# Designing a nanobody against an archaeal MarR family regulator

A glycine tucked just behind a run of three lysines marks this site on the target, an archaeal transcriptional regulator of the MarR family. The surrounding helices offer a mix of charged, polar and hydrophobic side chains. The binder is a 122-residue nanobody. All structures and effects described here come from computer prediction, not measurement.

Target sequence: MRISKEKKDKISEQILAYLYSINPKPAFTAHIAREIARDEEFVKKLLMKLKKKGLVTQIKKNPQGIDYSRRIRWKLSSQAYKIYKQNQ

Starting nanobody: QVQLQESGGGLVQAGGSLRLSCAASGRTDAIIFMGWFRQAPGKEREFVAAVSLVIGKTYNADSVKGRFTISRDNAKNTVSLQMNSLKPEDTAVYYCAALAYFEEENEFEEYWGQGTQVTVSS

The two are predicted to dock like this:
């Protein structure tokens, strides 16, 4: 089922507000999805779109070892944080 | 790479209204925010309002909250500022601004219009 652009924009706003509230601490995709009560794969798709537009960054560290190295963490980009902070 | 063209400034009596418009051209697909700043004589440029072109959220300075409304027009890459209940203190040159993100270079660029005068008389 398709979700309207307006709904996607509202959910994206929730993602950005959450990341602002915990900045500079990054968050895993699963944690973000739980905090806003949305499907993790859907939240990941929105985060990728926001990254493409320069609003969030992925935190990629090469942990030693196993499958945990593939979990993606996210935070606001420096420019997005600045804009959000100035408008508080 | 991005050009901004403002319109709509002028002289208005206190309590009146004006609507400013800003049209963007060039690499408009890269624009992520558009907005308005203003500068009164002898003062620093100050933020007025902005809209995210990515998520549609609008932002207003406290000094204009409830009186000014920024909106994105149906024509793409145009934003408008509806200014109601104008006061003499709103007298300033109003500048359209855009923030662009160029993904391949991982670079942000700011673009500014030439400014349009708004004068509010008593």

Numbering runs sequentially along each chain and follows no antibody scheme. Changes are always in the binder, and each mutant is compared with the baseline, the best design up to that point.

## D29F, I32V and F108L

In CDR1, D29 grazes the target's K53 and I32 rests against it, while F108 in CDR3 covers target G54 and Q79. What happens with D29F, I32V and F108L?

Predicted affinity is far lower, and the mutant cannot be placed reliably on the target. Smaller side chains at 32 and 108 may leave gaps, but no single change can be blamed.

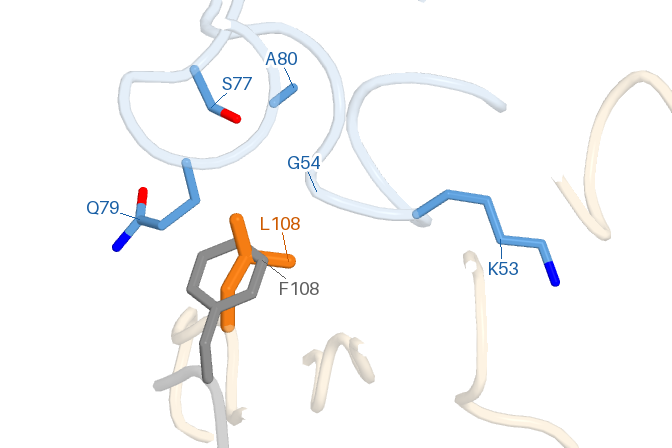
F108L is shown near target K53, G54 and Q79, with the old side chain gray, the new one orange and target residues blue. Only one of the repeated predictions is pictured each time, with dashes for its possible hydrogen bonds; some don't hold up in repeat predictions, and the text doesn't count them.

## I55N, Y59K and Y101S

In CDR2, I55 meets target E13 and L16, and Y59 meets N87. Y101 in CDR3 lies along target K52, K53 and G54. How do I55N, Y59K and Y101S fare?

The combination is predicted to be strongly deleterious, with no dependable binding arrangement. Losing two aromatic rings and a hydrophobic side chain plausibly removes too much packing surface.

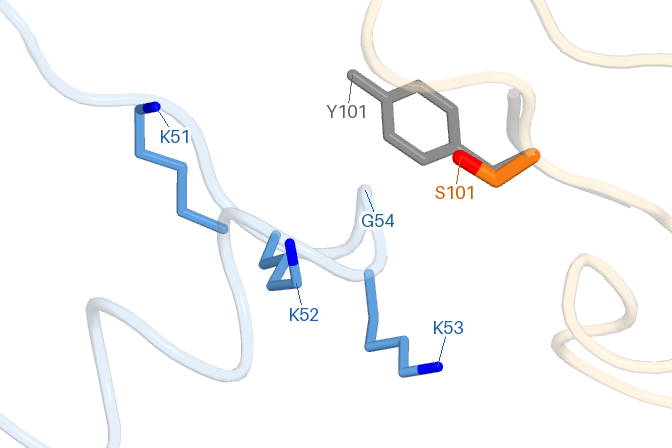
Y101S is overlaid on the baseline pose beside target K51 to G54.

## I55Y, E103L and F108L

I55 touches target E13 and L16, E103 in CDR3 forms a salt bridge with target K52, and F108 sits over G54 and Q79. What follows from I55Y, E103L and F108L?

Predicted affinity falls steeply, and the complex is left uncertain. Leucine cannot supply the salt bridge, though crowding at 55 or the missing ring at 108 could matter as much.

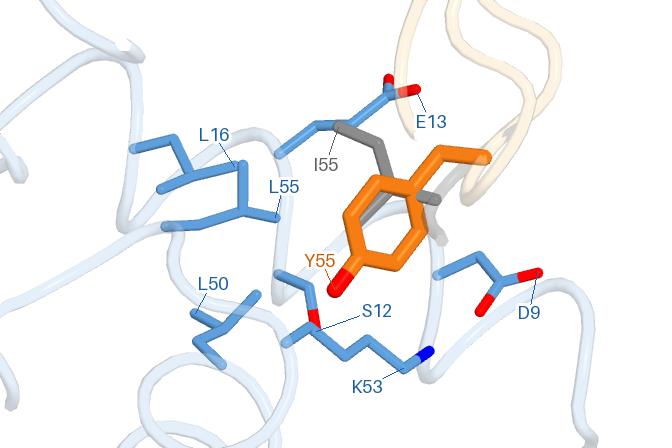
I55Y is shown among target D9, S12, E13 and L16.

## F108H

The ring of F108 leans on target G54 and Q79. What does F108H do on its own?

It is predicted to be beneficial, and this mutant becomes the baseline. Histidine keeps the packing and adds hydrogen bonds to Q79 and the backbone of G54. Glycine leaves its backbone accessible, so a flat ring with polar nitrogens probably suits this spot. Elsewhere, binder F33 gains target L55, framework F47 moves from N87 to Q86, and I55 trades L16 for D9.

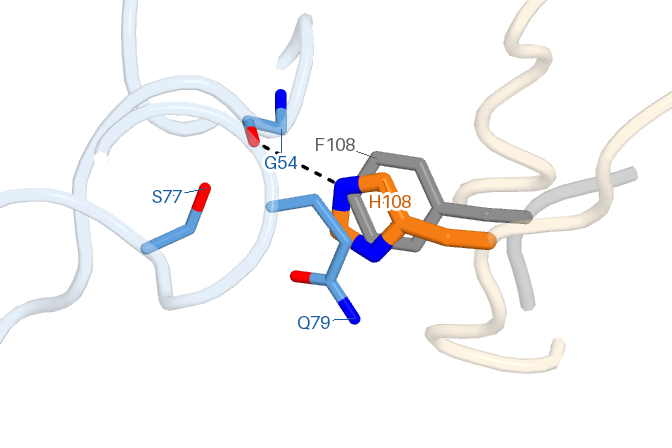
F108H is shown beside target G54, S77 and Q79.

## F33L

F33 in CDR1 now contacts the target's hydrophobic L55 and I83. How does F33L compare?

Predicted affinity is much lower, and no convincing complex forms in the model. Hydrophobicity alone is apparently insufficient here, perhaps because leucine lacks the reach and flat face of the ring.

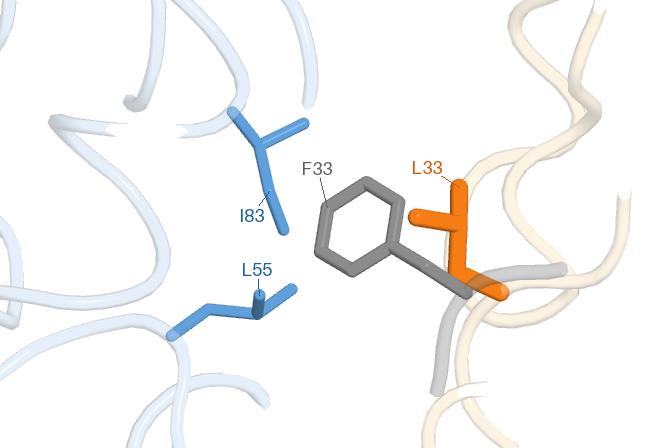
F33L is shown next to target L55 and I83.

## Y101L

Y101 stretches across target K52, K53 and G54. What is the effect of Y101L?

This single change is predicted to be severely deleterious, leaving the binder's position unresolved. Lysine side chains have long hydrocarbon stems that can lie against an aromatic face, and a branched leucine probably covers them poorly.

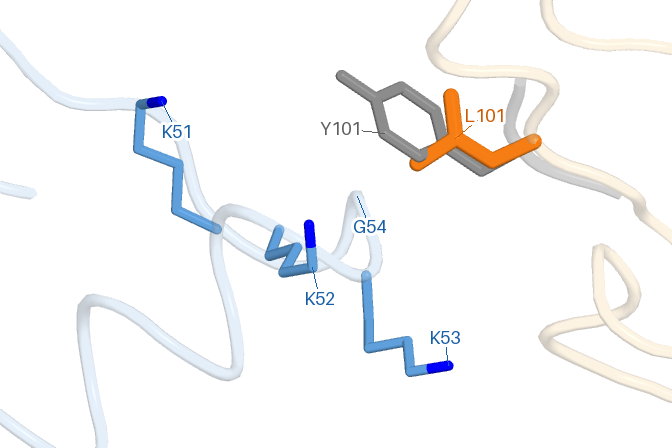
Y101L is superimposed on the baseline pose near target K51 to G54.

## V54L, L99R and E110D

V54 in CDR2 nestles against target K53 and L55. In CDR3, L99 touches target Q79 and E110 just brushes K82. Where do V54L, L99R and E110D lead?

They lead to far lower predicted affinity and no trustworthy pose. Leucine may crowd position 54, or arginine may bring unwelcome charge to a lysine-rich surface, but these effects cannot be separated.

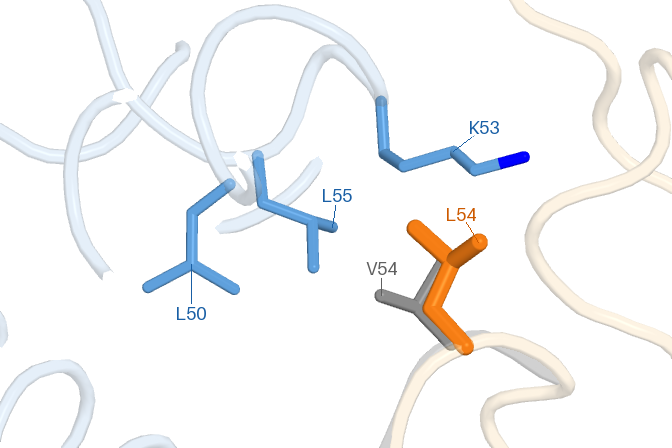
V54L is overlaid on the baseline pose by target L50, K53 and L55.

## F33Y, I55T and E105L

F33 contacts target L55 and I83, I55 contacts D9 and E13, and E105 in CDR3 has no lasting partner on the target. What comes of F33Y, I55T and E105L?

Predicted affinity is higher, and all three changes enter the baseline. T55 hydrogen-bonds to target E13, Y33 keeps I83 but loses L55, and L105 still has no lasting partner. Binder I32 picks up target L55, and K57 reaches Y84. A small hydroxyl-bearing residue plausibly suits the acidic patch better than isoleucine, although its contribution is not isolated.

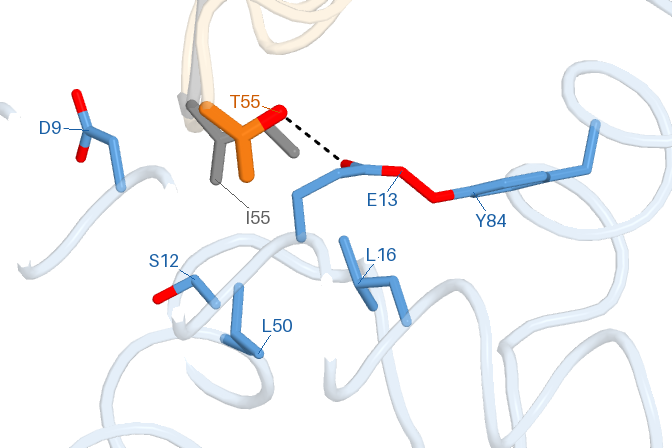
I55T is shown near target D9, S12 and E13.

## V54K, T55K and H108Y

V54 adjoins target K53 and L55, T55 hydrogen-bonds to E13, and H108 hydrogen-bonds to G54 and Q79. How does a mutant with V54K, T55K and H108Y behave?

It is predicted to be strongly deleterious, and its placement is unreliable. Lysine at 54 would face a like charge on target K53, while the other changes probably disturb existing hydrogen bonds.

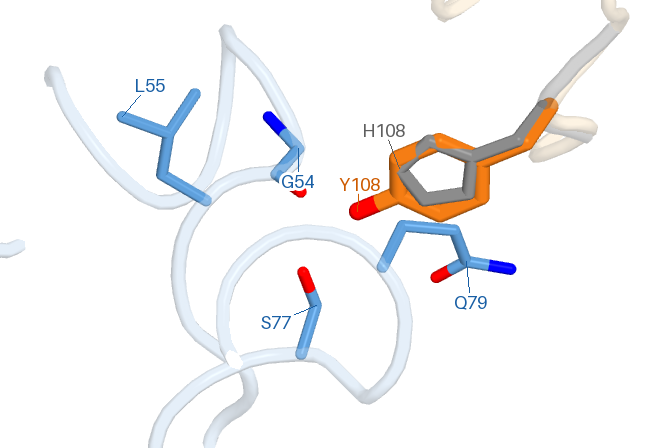
H108Y is laid over the baseline pose beside target G54, S77 and Q79.

## Y33E, K57R and H108F

Y33 rests on target I83, K57 in CDR2 lies against E13 and Y84, and H108 engages G54 and Q79. What results from Y33E, K57R and H108F?

Predicted affinity drops sharply, with no well-defined complex. Phenylalanine gives up the histidine's hydrogen bonds, but the starting design docks with it. A charged glutamate facing I83 therefore seems the likelier problem.

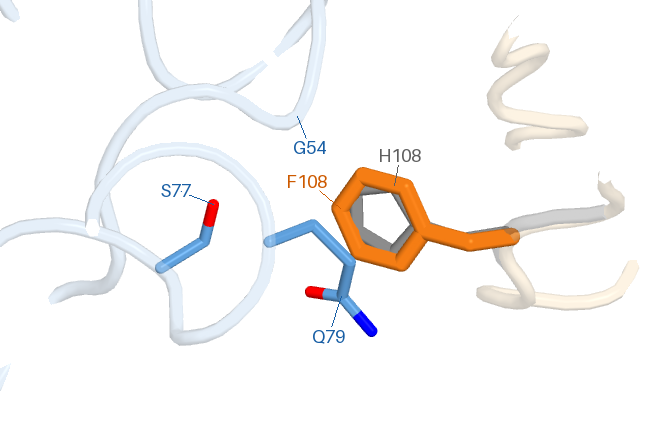
H108F is overlaid on the baseline pose near target G54, S77 and Q79.

## K57R

K57 runs alongside target E13 and Y84. What does K57R do by itself?

It is predicted to be neutral and is not kept. Arginine retains both neighbors and forms a salt bridge with E13, a gain in contact that does not show in the outcome. This also makes K57R an unlikely sole cause of the previous mutant's loss.

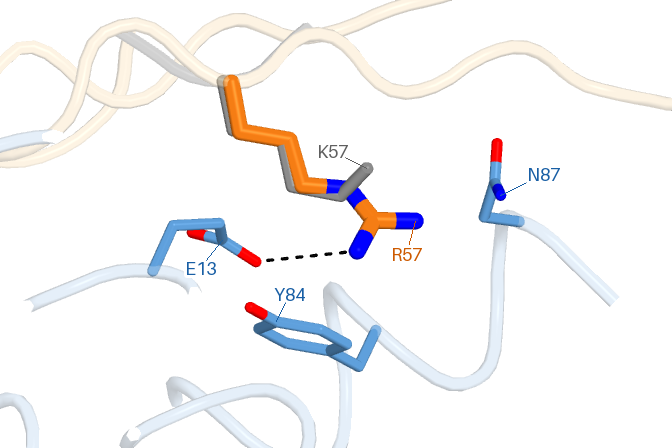
K57R is shown with target E13, Y84 and N87.

## Y101F

Y101 covers target K52, K53 and G54. What happens when Y101F removes its hydroxyl?

Predicted affinity is about the same, so tyrosine stays. Phenylalanine touches the same residues. Set beside Y101L, this suggests that the ring does the work and the hydroxyl is dispensable.

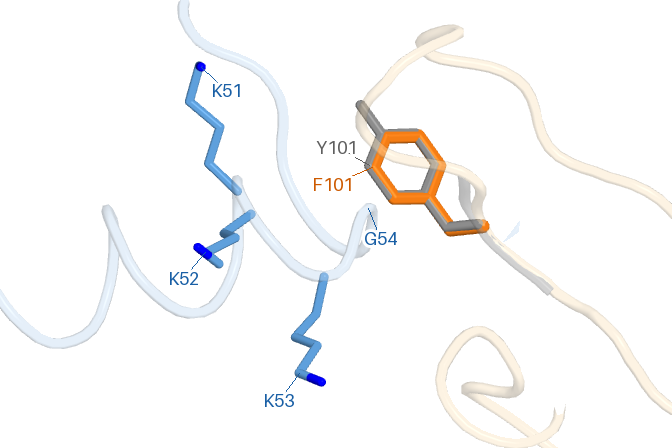
Y101F is shown against target K51 to G54.

## Y33H, T55D and Y101A

Y33 meets target I83, T55 bonds to E13, and Y101 spans K52 to G54. How do Y33H, T55D and Y101A perform?

Together they are predicted to be highly deleterious, and no credible pose emerges. Alanine removes the ring that leucine could not replace, which may be enough. Aspartate could also repel target E13.

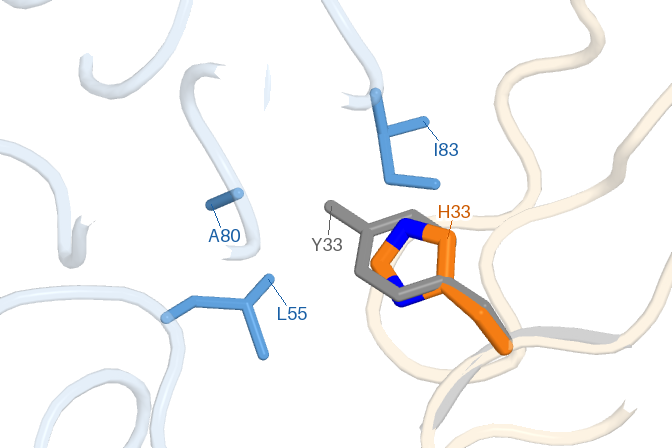
Y33H is superimposed on the baseline pose near target L55, A80 and I83.

## S52T, Y59N and E103D

S52 in CDR2 makes no persistent target contact. Y59 now lies against target I83, Y84 and N87, and E103 pairs with K52. What do S52T, Y59N and E103D bring?

Predicted affinity is far lower, and the docking is uncertain. Asparagine offers much less surface than tyrosine, and aspartate may fall short of K52, though neither is tested alone.

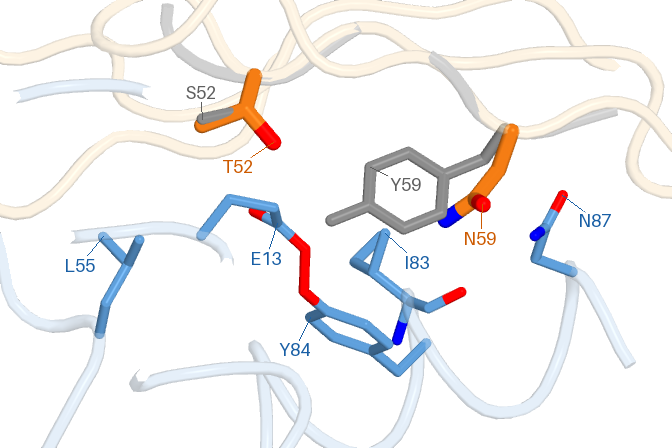
Y59N and S52T are overlaid on the baseline pose near target E13, L55, I83, Y84 and N87.

## S52N, K57R and E110D

Neither S52 nor E110 holds a regular target contact, while K57 touches target E13 and Y84. What is the result of S52N, K57R and E110D?

The set is predicted to be beneficial and becomes the baseline. N52 lightly touches target E13, L16 and L55, while R57 forms a salt bridge with E13 and a hydrogen bond with Y84. D110 has no regular contact. Binder T55 settles against S12 and E13, and Y33 takes target L55 back from I32. Asparagine may fill a small gap, but the contacts do not establish the cause.

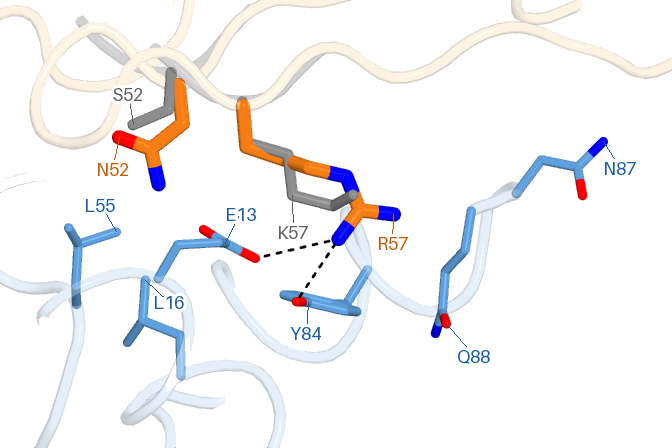
K57R and S52N are shown among target E13, L16, L55 and Y84.

## R57K

R57 has a salt bridge to target E13 and a hydrogen bond to Y84. What does the reversal R57K do?

Predicted affinity is essentially unchanged, and arginine stays. Lysine keeps only the packing against E13. The preceding gain therefore probably owes more to S52N, E110D or both than to arginine's bonds.

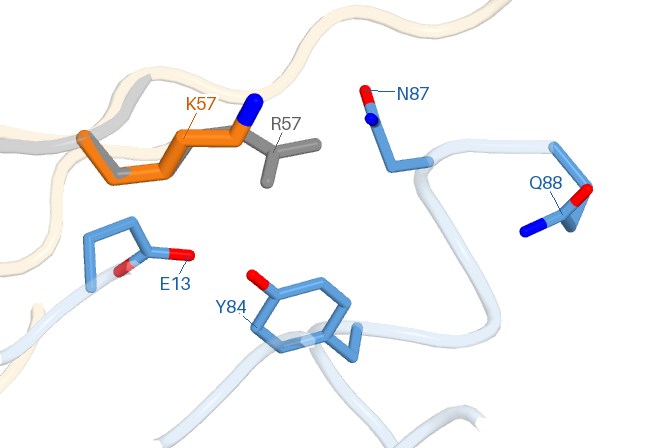
R57K is shown near target E13, Y84 and N87.

## D29E, Y33V and Y59L

D29 skims target K53, Y33 contacts L55 and I83, and Y59 contacts I83, Y84 and N87. What follows D29E, Y33V and Y59L?

Predicted affinity is much lower, with no reliable placement. Both rings around target I83 give way to aliphatic side chains, and the earlier F33L result suggests that losing the one at 33 could suffice.

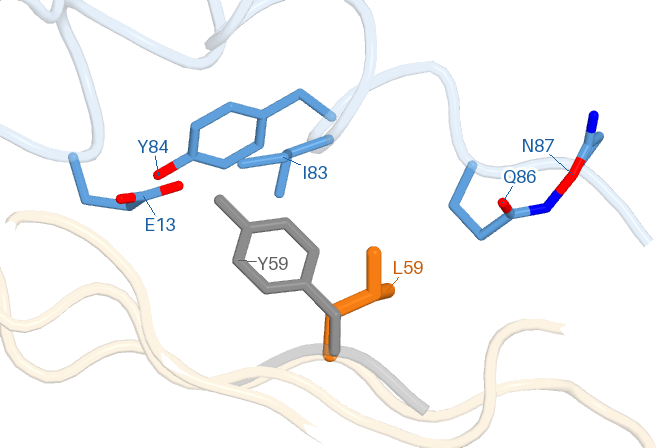
Y59L is shown beside target I83, Y84 and N87.

## The resulting design

The best design carries F33Y, S52N, I55T, K57R, E105L, F108H and E110D. Its predicted affinity is far higher than that of the starting nanobody, and its interface is modelled with confidence.

Final nanobody: QVQLQESGGGLVQAGGSLRLSCAASGRTDAIIYMGWFRQAPGKEREFVAAVNLVTGRTYNADSVKGRFTISRDNAKNTVSLQMNSLKPEDTAVYYCAALAYFEELNEHEDYWGQGTQVTVSS

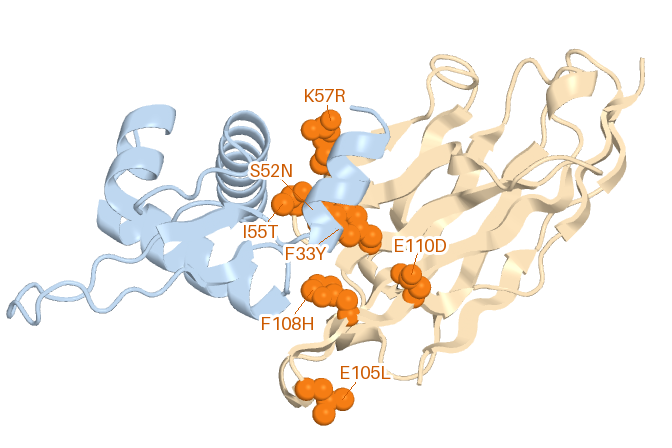
The final complex is shown with the target pale blue, the binder pale orange and the changed side chains as orange spheres.

## What this target wants from a binder

The clearest evidence comes from single changes. The predictions favor histidine at binder position 108, hydrogen-bonding to target G54 and Q79. They also favor phenylalanine or tyrosine at 33, against target L55 and I83, and at 101, along K52 to G54. Lysine and arginine serve about equally at 57, beside target E13.

Combined changes give weaker support for threonine at binder position 55 and asparagine at 52, both near target E13. They also favor keeping V54 against target K53 and L55, Y59 against I83, Y84 and N87, and E103 paired with K52.

Above all, the predictions argue against replacing the rings at 33 or 101 with aliphatic side chains. More tentatively, they disfavor positive charge facing the target's lysines and negative charge facing its I83 or E13.